A tryptophan on a loop of the target, a YdhG-like domain-containing protein from Bdellovibrio bacteriovorus, is the landmark of this site. The binder is a nanobody, numbered straight along its chain rather than by an antibody scheme. All structures and binding effects here are computed predictions, not measurements.

Target: MSGKNAKVDAFIQSEKKWKEEVQLLRQIALDSGLSEDFKWSLPCYLHEDKNIAIIQNFKNSCALMFFQGSELKDSKKLLKSPGANSQSAKRFEFTSVADITKVKAAIRAYIKEAVKISEAEVKTQKKPAKMPALPAELKQALDKNKKLKAAFGKLTPGRQRLYLMHITSAKQAATRVSRVEKCIPRILQGLGLNDRP

Starting nanobody: QVQLQESGGGLVQAGGSLRLSCAASGSSISDADPTWYRQAPGKQREWVATMASDRTILYASSVEGRFTLSRDNAKNTVYLQMNSLKPEDTAVYYCNLFGSNGDYWGQGTQVTVSS

Here is the predicted structure of the unmutated complex.
């Protein structure tokens, strides 16, 4: 029950050069309370459906990139710009486990800072994502099964929306029940409706 | 119903440039993370570039510095400017929208880079 994503497991298993570095960065991100997803074929870490950090490997380095990197204080100037055409993202670039270990406390501090920045941005927008109404058929399934309810609640809001839209688009109640039943195994695996297994 | 139409592929000599377009209908590109993938014959589909937010663009390491992703919200269209093309860039390029309303793919456009 580690919140580990199976596609990230496979990513790490197939990694030949930076396996240990990715494993350590993953553990730091999970220990910091971030949710793990797999986006753009990379391990991605989220807070409340917002991208916080992503791991990307290069020929000569393993990187941890912060989406709000330009807004981090970074007083020790540990972050680098990923390139001329990126305005907000900045990244750590590592060449060893020892490099990561040396700045582990800074990584944790930067994650906390990035989470606070992300929360402040959501509040200033004052425009919460619209969630479709919870259909009765799904509510009944969730009320009957605490494991399913917990798993659905752990999904990102975007994944929740896709399930809700899929179920509610059926005009017949029997079809909505059938869709709920077919979605249960995917929800229990932490997958969105259209995620690749 | 979301539909994606890629265009702009073709044959070009190494060192040349192409601009791919992905026109979307049925969903706004501003509500998704528009993404390009590519697939060479006999290889797995490879991620190329994504627009994760209005201010964050990610590139695969193999194309960083050579490719530029952009969009025109008024035309609901995403562009991939490909410069300094190499024979290794030869592939079918697919546009992808992943967002709250689904994971949608275009039919692909062929890019062939001759040596």
């Amino acid at each position: 029950m580690s919140g580990k994503n199976a596609k990230v497991d496979a990513f790490i298993q197939s990694e030949k050069k930076w396996k240990e570095e990715v494993q350590l960065l993953r553990q730091i991100a999970l220990d910091s309370g971030l949710s793990e997803d797999f986006k753009w074929s990379l391990p991605c870490y989220l807070h409340e459906d917002k991208n916080i950090a992503i791991i990307q490997n290069f020929k000569n380095s393993c990187a941890l990139m912060f989406f709000q990197g330009s807004e981090l204080k970074d007083s020790k100037k540990l972050l680098k710009s990923p390139g001329a055409n990126s305005q907000s993202a900045k990244r750590f670039e590592f060449t060893s486990v020892a490099d990561i270990t040396k700045v582990k406390a800074a990584i944790r501090a930067y994650i906390k800072e990035a989470v606070k920045i992300s929360e402040a941005e959501v509040k200033t927008q004052k425009k919460p994502a619209k969630m479709p109404a919870l259909p009765a058929e799904l509510k009944q399934a969730l009320d009957k099964n605490k494991k399913l309810k917990a798993a659905f609640g752990k999904l990102t809001p975007g994944r929740q929306r896709l399930y809700l839209m899929h179920i509610t688009s059926a005009k017949q109640a029997a079809t909505r029940v059938s869709r709920v039943e077919k979605c249960i195994p995917r929800i229990l695996q932490g997958l969105g409706l259209n995620d690749r297994p | 119903q979301v539909q994606l139409q890629e265009s702009g592929g073709g044959l070009v000599q190494a060192g040349g440039s192409l601009r791919l377009s992905c026109a979307a209908s049925g969903s706004s590109i501003s509500d998704a993370d528009p993404t390009w993938y590519r697939q060479a014959p006999g290889k797995q589909r490879e991620w190329v570039a994504t627009m994760a937010s209005d201010r964050t663009i990610l590139y695969a390491s193999s194309v960083e510095g050579r490719f530029t992703l952009s969009r025109d919200n008024a035309k609901n269209t995403v562009y991939l400017q490909m410069n300094s093309l190499k024979p290794e860039d030869t592939a079918v390029y697919y546009c992808n929208l992943f967002g709250s309303n689904g994971d949608y793919w275009g039919q692909g456009t062929q890019v062939t880079v001759s040596s």

## Trial 1: T50Y

The binder's T50, in CDR2, rests against that tryptophan, W40, and hydrogen-bonds to it. How should T50Y rank against the starting design?

Far below it in predicted binding, so T50 stays. The variant cannot be placed reliably, perhaps because a tyrosine ring has no room beside W40.

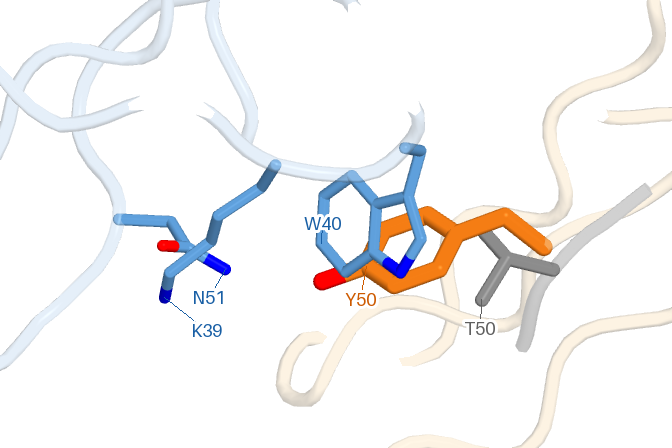
T50Y laid onto the earlier pose, with the old side chain gray, the new one orange and target K39, W40 and N51 blue. Each close-up shows one of several predicted models, with close polar atoms joined by dashes; a bond that most other predictions lack is treated as absent in the text.

## Trial 2: T50M and S100V

T50M replaces the same partner of target W40, while S100V replaces a CDR3 serine that grazes target G158. Is this variant tighter or looser?

Much looser, by prediction, and both changes are dropped. Again no dependable binding arrangement emerges. Crowding at position 50 would fit both trials, though the valine may share the blame.

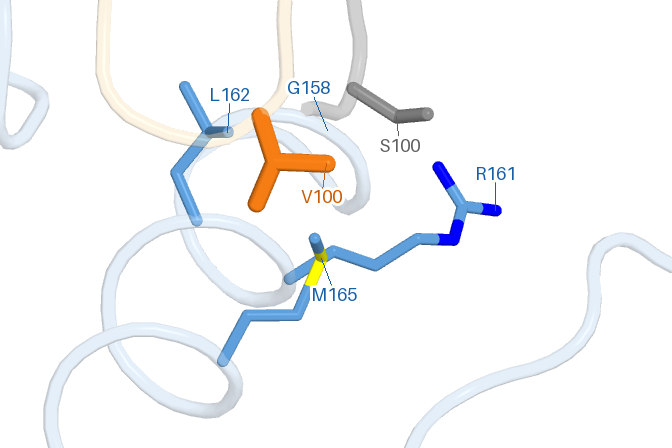
S100V laid onto the earlier pose, near target G158, R161, L162 and M165.

## Trial 3: Y59F

The binder's Y59, in CDR2, makes a backbone hydrogen bond to target Q56. Does removing its hydroxyl with Y59F raise binding?

It doesn't; predicted binding is about flat, and Y59 stays. The binder shifts and its T56 gains a backbone hydrogen bond to target S88. The bond to Q56 survives, presumably because it needs no hydroxyl.

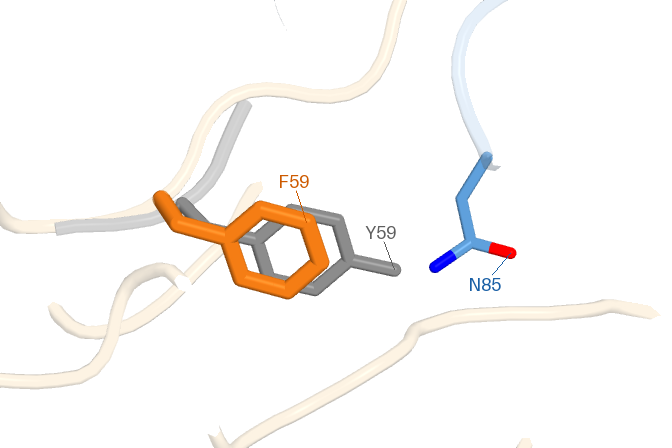
Y59F beside target N85.

## Trial 4: S100W

S100W puts the largest side chain where serine only brushes target G158. Is this predicted to be the better binder?

No, it is predicted worse, and serine remains. Its placement is too uncertain to show why, but a light contact need not mean room for a ring.

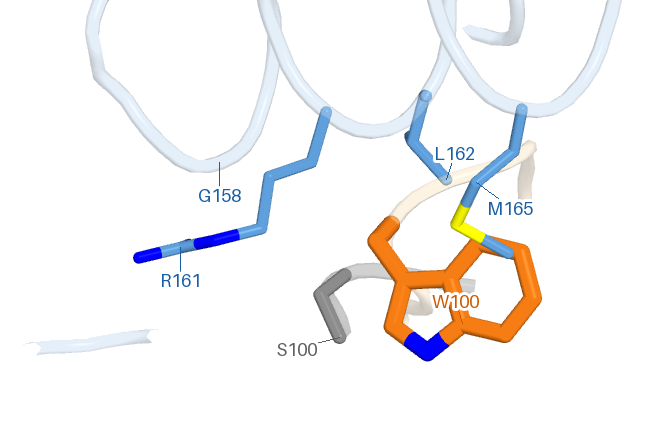
S100W laid onto the earlier pose, near target G158, R161, L162 and M165.

## Trial 5: T56V

In CDR2, T56 leans on target F67 and hydrogen-bonds to target S88. T56V trades its hydroxyl for a methyl group. Where should the variant rank?

Above the starting design in predicted binding, making it the best design so far. V56 nestles against target M65, F67 and A89. These nonpolar neighbors probably favor a nonpolar group of the same size enough to outweigh the lost hydrogen bond.

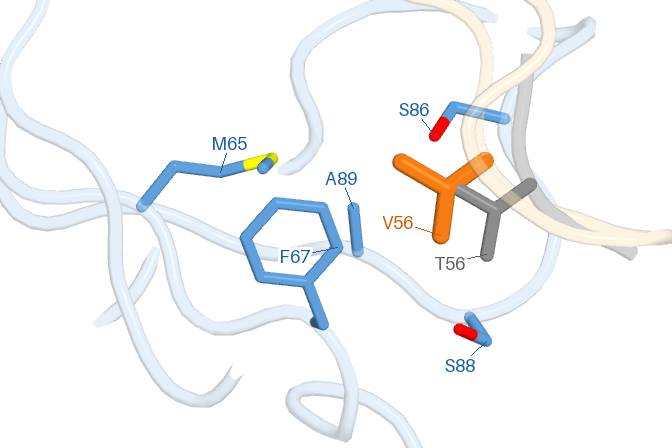
T56V among target M65, F67, S86, S88 and A89.

## Trial 6: L58Y

Nearby in CDR2, L58 lies against target W40 and M65. Does L58Y make a tighter or a looser binder?

A far looser one, as modelled, so leucine stays. No trustworthy pose is found; a rigid ring with a polar tip may be too much for this hydrophobic patch.

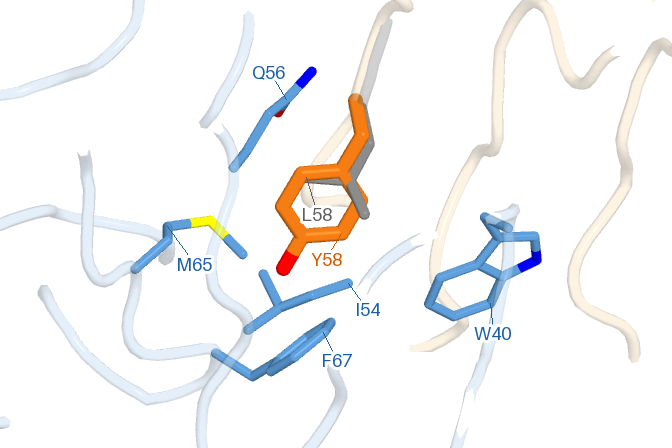
L58Y laid onto the earlier pose, among target W40, I54, Q56, M65 and F67.

## Trial 7: D33Q

The binder's D33, in CDR1, sits against target W40. Does D33Q, which lengthens the side chain and removes its charge, raise binding?

No, it lowers predicted binding and is discarded. The binder shifts, and Q33 only skims target W40 and N51, although framework S61 gains a hydrogen bond to the backbone of target N57. Weaker packing or the missing charge could be responsible.

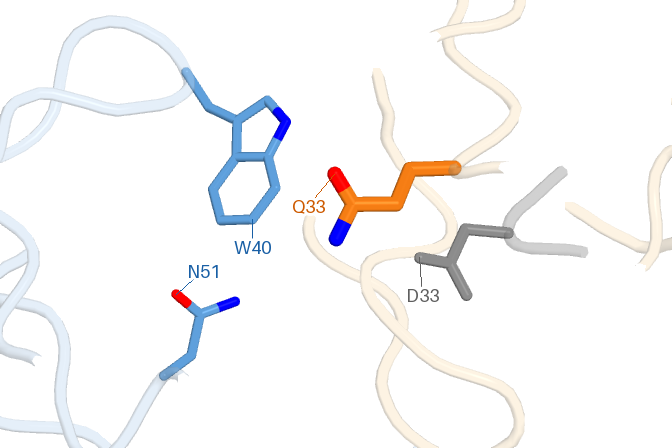
D33Q beside target W40 and N51.

## Trial 8: D33T, I57L and S100T

In the best design so far, D33 contacts target W40, I57 in CDR2 grazes target N85 and S86, and S100 hydrogen-bonds, backbone to backbone, with target G158 and R159. Do D33T, I57L and S100T make a better binder?

No, it is predicted far worse, and none is kept. In a shifted pose, L57 settles against N85, but T33 scarcely reaches W40 and T100 has no lasting contact. Those losses may explain the drop, though no single change can be blamed.

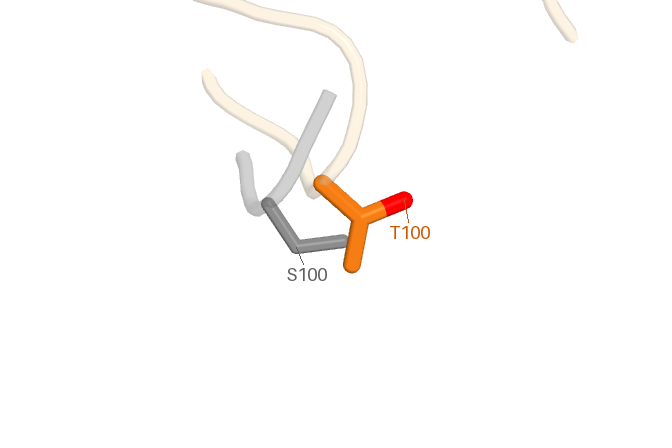
S100T with the old binder laid onto the new pose and no target residue close enough to draw.

## Trial 9: D33E and I57V

D33E lengthens the acidic side chain beside target W40, and I57V shortens the one that brushes target N85 and S86. How should the pair rank against the best design so far?

Above it in predicted binding, and both carry forward. E33 forms a salt bridge with target R196. V57 fits against N85 and S86, with a backbone hydrogen bond to S86. The binder's Y59 now meets target G83 and A84, hydrogen-bonding to the latter's backbone. Glutamate plausibly combines reach with the charge glutamine lacks, while valine may let the target loop come closer, but neither is tested alone.

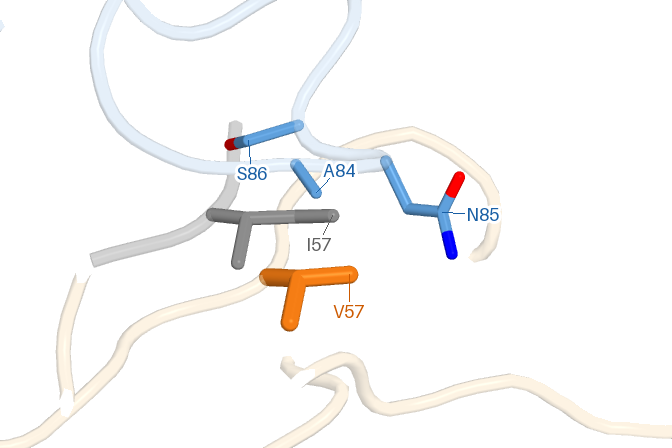
I57V beside target A84, N85 and S86.

## Trial 10: A52P and L58I

In CDR2, A52 touches target W40, and L58 now touches target W40, M65 and F67. With A52P and L58I, is binding tighter or looser?

Neither; computed affinity is about the same, and the pair is set aside. P52 adds contact with target F67 and I58 with target I54, but the binder's T50 loses its hydrogen bond to W40. The gains and the loss may cancel.

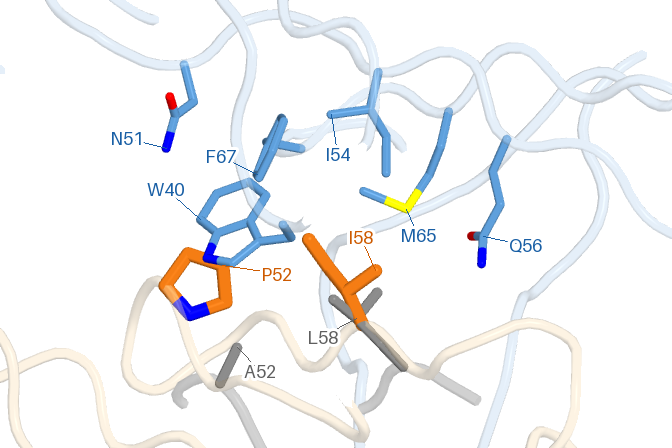
L58I and A52P among target W40, N51, I54, Q56, M65 and F67.

## Trial 11: S53N, L58I and N101R

S53 in CDR2 has no steady partner, L58 lies on target W40, M65 and F67, and N101 in CDR3 grazes target H166 and R179. Do S53N, L58I and N101R together raise binding?

They do, by prediction, and all three are kept. N53 brushes F67, and I58 again adds target I54. The binder's R55 gains a salt bridge with target E71, and its S100 a backbone hydrogen bond to target N194. Against that, R101 sits near the like-charged R179, and framework E64 loses a hydrogen bond to the backbone of target G83. The gains apparently outweigh the costs, but the credit cannot be divided.

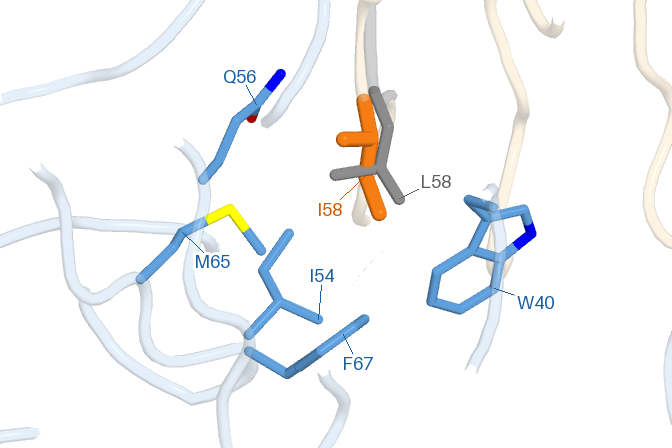
L58I among target W40, I54, Q56, M65 and F67.

## Trial 12: R55L and F98V

R55 in CDR2 forms salt bridges with target E71 and E121 and pairs its backbone with target Q87 and S88. F98 in CDR3 covers target N194, D195 and R196. Is the variant with R55L and F98V the better binder?

No, it is predicted much worse, so both are dropped. L55 keeps the backbone pairing but cannot form salt bridges, and V98 has no steady contact. The binder shifts, and its Y59 lets go of target G83 and A84. Lost charge, the lost ring or both could account for this.

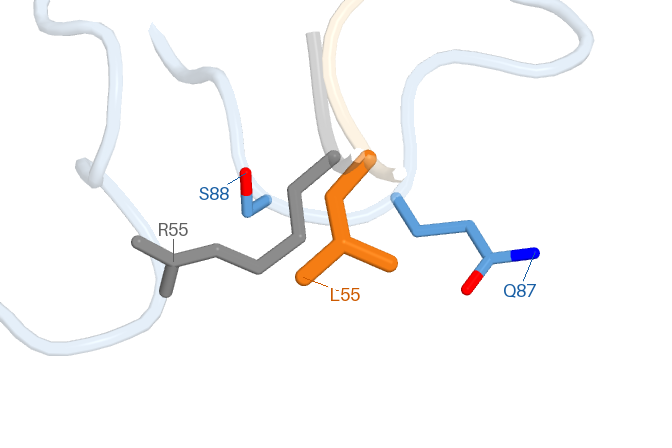
R55L beside target Q87 and S88, with the old binder laid onto the new pose.

## Trial 13: T35W, V57Q and G99Y

T35 in CDR1 hydrogen-bonds to target R196, V57 holds target N85 and S86, and G99 in CDR3 skims target L193 and N194. Where should T35W, V57Q and G99Y together rank?

Far below the best design so far in predicted binding, and none is retained. W35 meets target W40 and R196, while the binder's T68 gains contact with N85 and its D103 a salt bridge with R196. Yet Q57 and Y99 make only glancing contacts, and the binder's R55 loses its bonds to target E71, Q87 and S88. The added bulk may pry CDR2 from its seat.

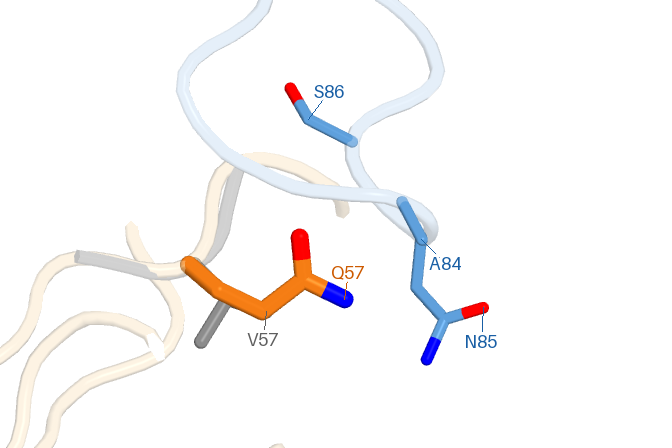
V57Q beside target A84, N85 and S86.

## Trial 14: A52P

A52P now comes alone, replacing the alanine against target W40 in a binder that already has I58. Is it tighter or looser?

Neither; predicted affinity roughly matches, and alanine stays. P52 adds target F67, the binder's T68 meets target A84, and its R101 no longer sits near target R179. These contacts do not explain the lack of gain.

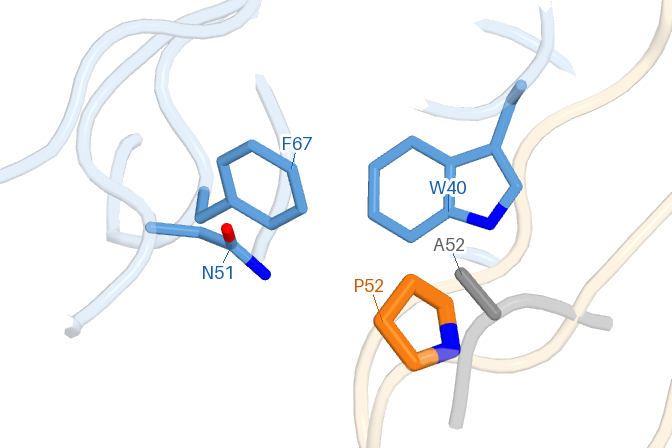
A52P beside target W40, N51 and F67.

## Trial 15: D103N

D103 in CDR3 lightly touches target R186 and P197. Does removing its charge with D103N raise binding?

It does, as computed, and the change is kept. N103 only grazes target N194, D195 and P197, but framework W105 now rests on P197. The binder's R101 is no longer close to target R179, though its S100 loses the bond to N194. A neutral amide may sit more easily near the acidic D195, letting this end of the interface settle.

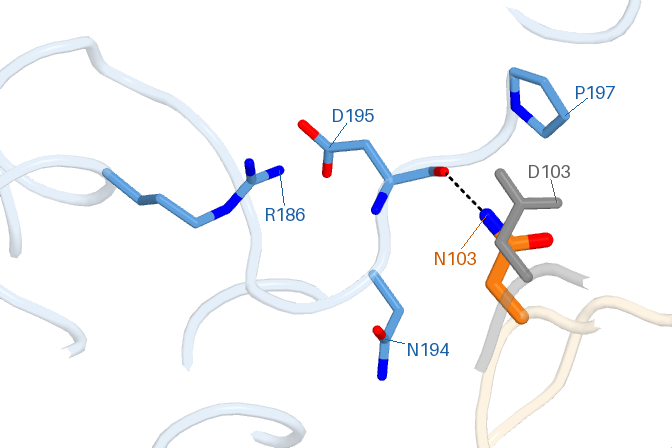
D103N near target R186, N194, D195 and P197.

## What this target wants

The best design overall carries D33E, S53N, T56V, I57V, L58I, N101R and D103N. It is predicted to bind far better than the start, with a confidently modelled interface.

Final nanobody: QVQLQESGGGLVQAGGSLRLSCAASGSSISDAEPTWYRQAPGKQREWVATMANDRVVIYASSVEGRFTLSRDNAKNTVYLQMNSLKPEDTAVYYCNLFGSRGNYWGQGTQVTVSS

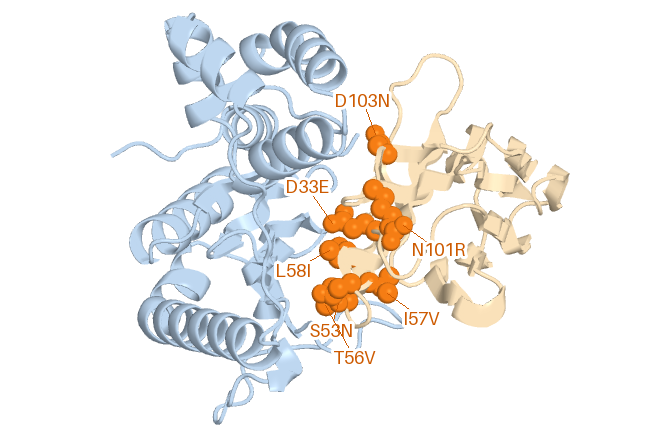
The whole final complex, with the target pale blue, the binder pale orange and side chains that differ from the start as orange spheres.

The predictions favor compact side chains against the target's hydrophobic patch of W40, I54, M65 and F67: T50, A52, V56 and I58 on the binder, flanked by framework W47. Valine at 56 has the clearest support, since it is tested alone. They also favor keeping the backbone hydrogen bonds from binder R55 and V57 to the target's S86 to S88 stretch.

Toward the target's C-terminus, the favored binder offers a long acidic side chain at 33 for target R196, aromatic rings at 98 and 105 for target N194 to P197, and a neutral amide at 103. Elsewhere, framework E64 pairs with target R91.

The predictions disfavor large rings at binder positions 50, 58 and 100, glutamine at 33, and giving up R55 and F98 together. At this site, small adjustments of shape and charge are expected to serve better than bulky additions.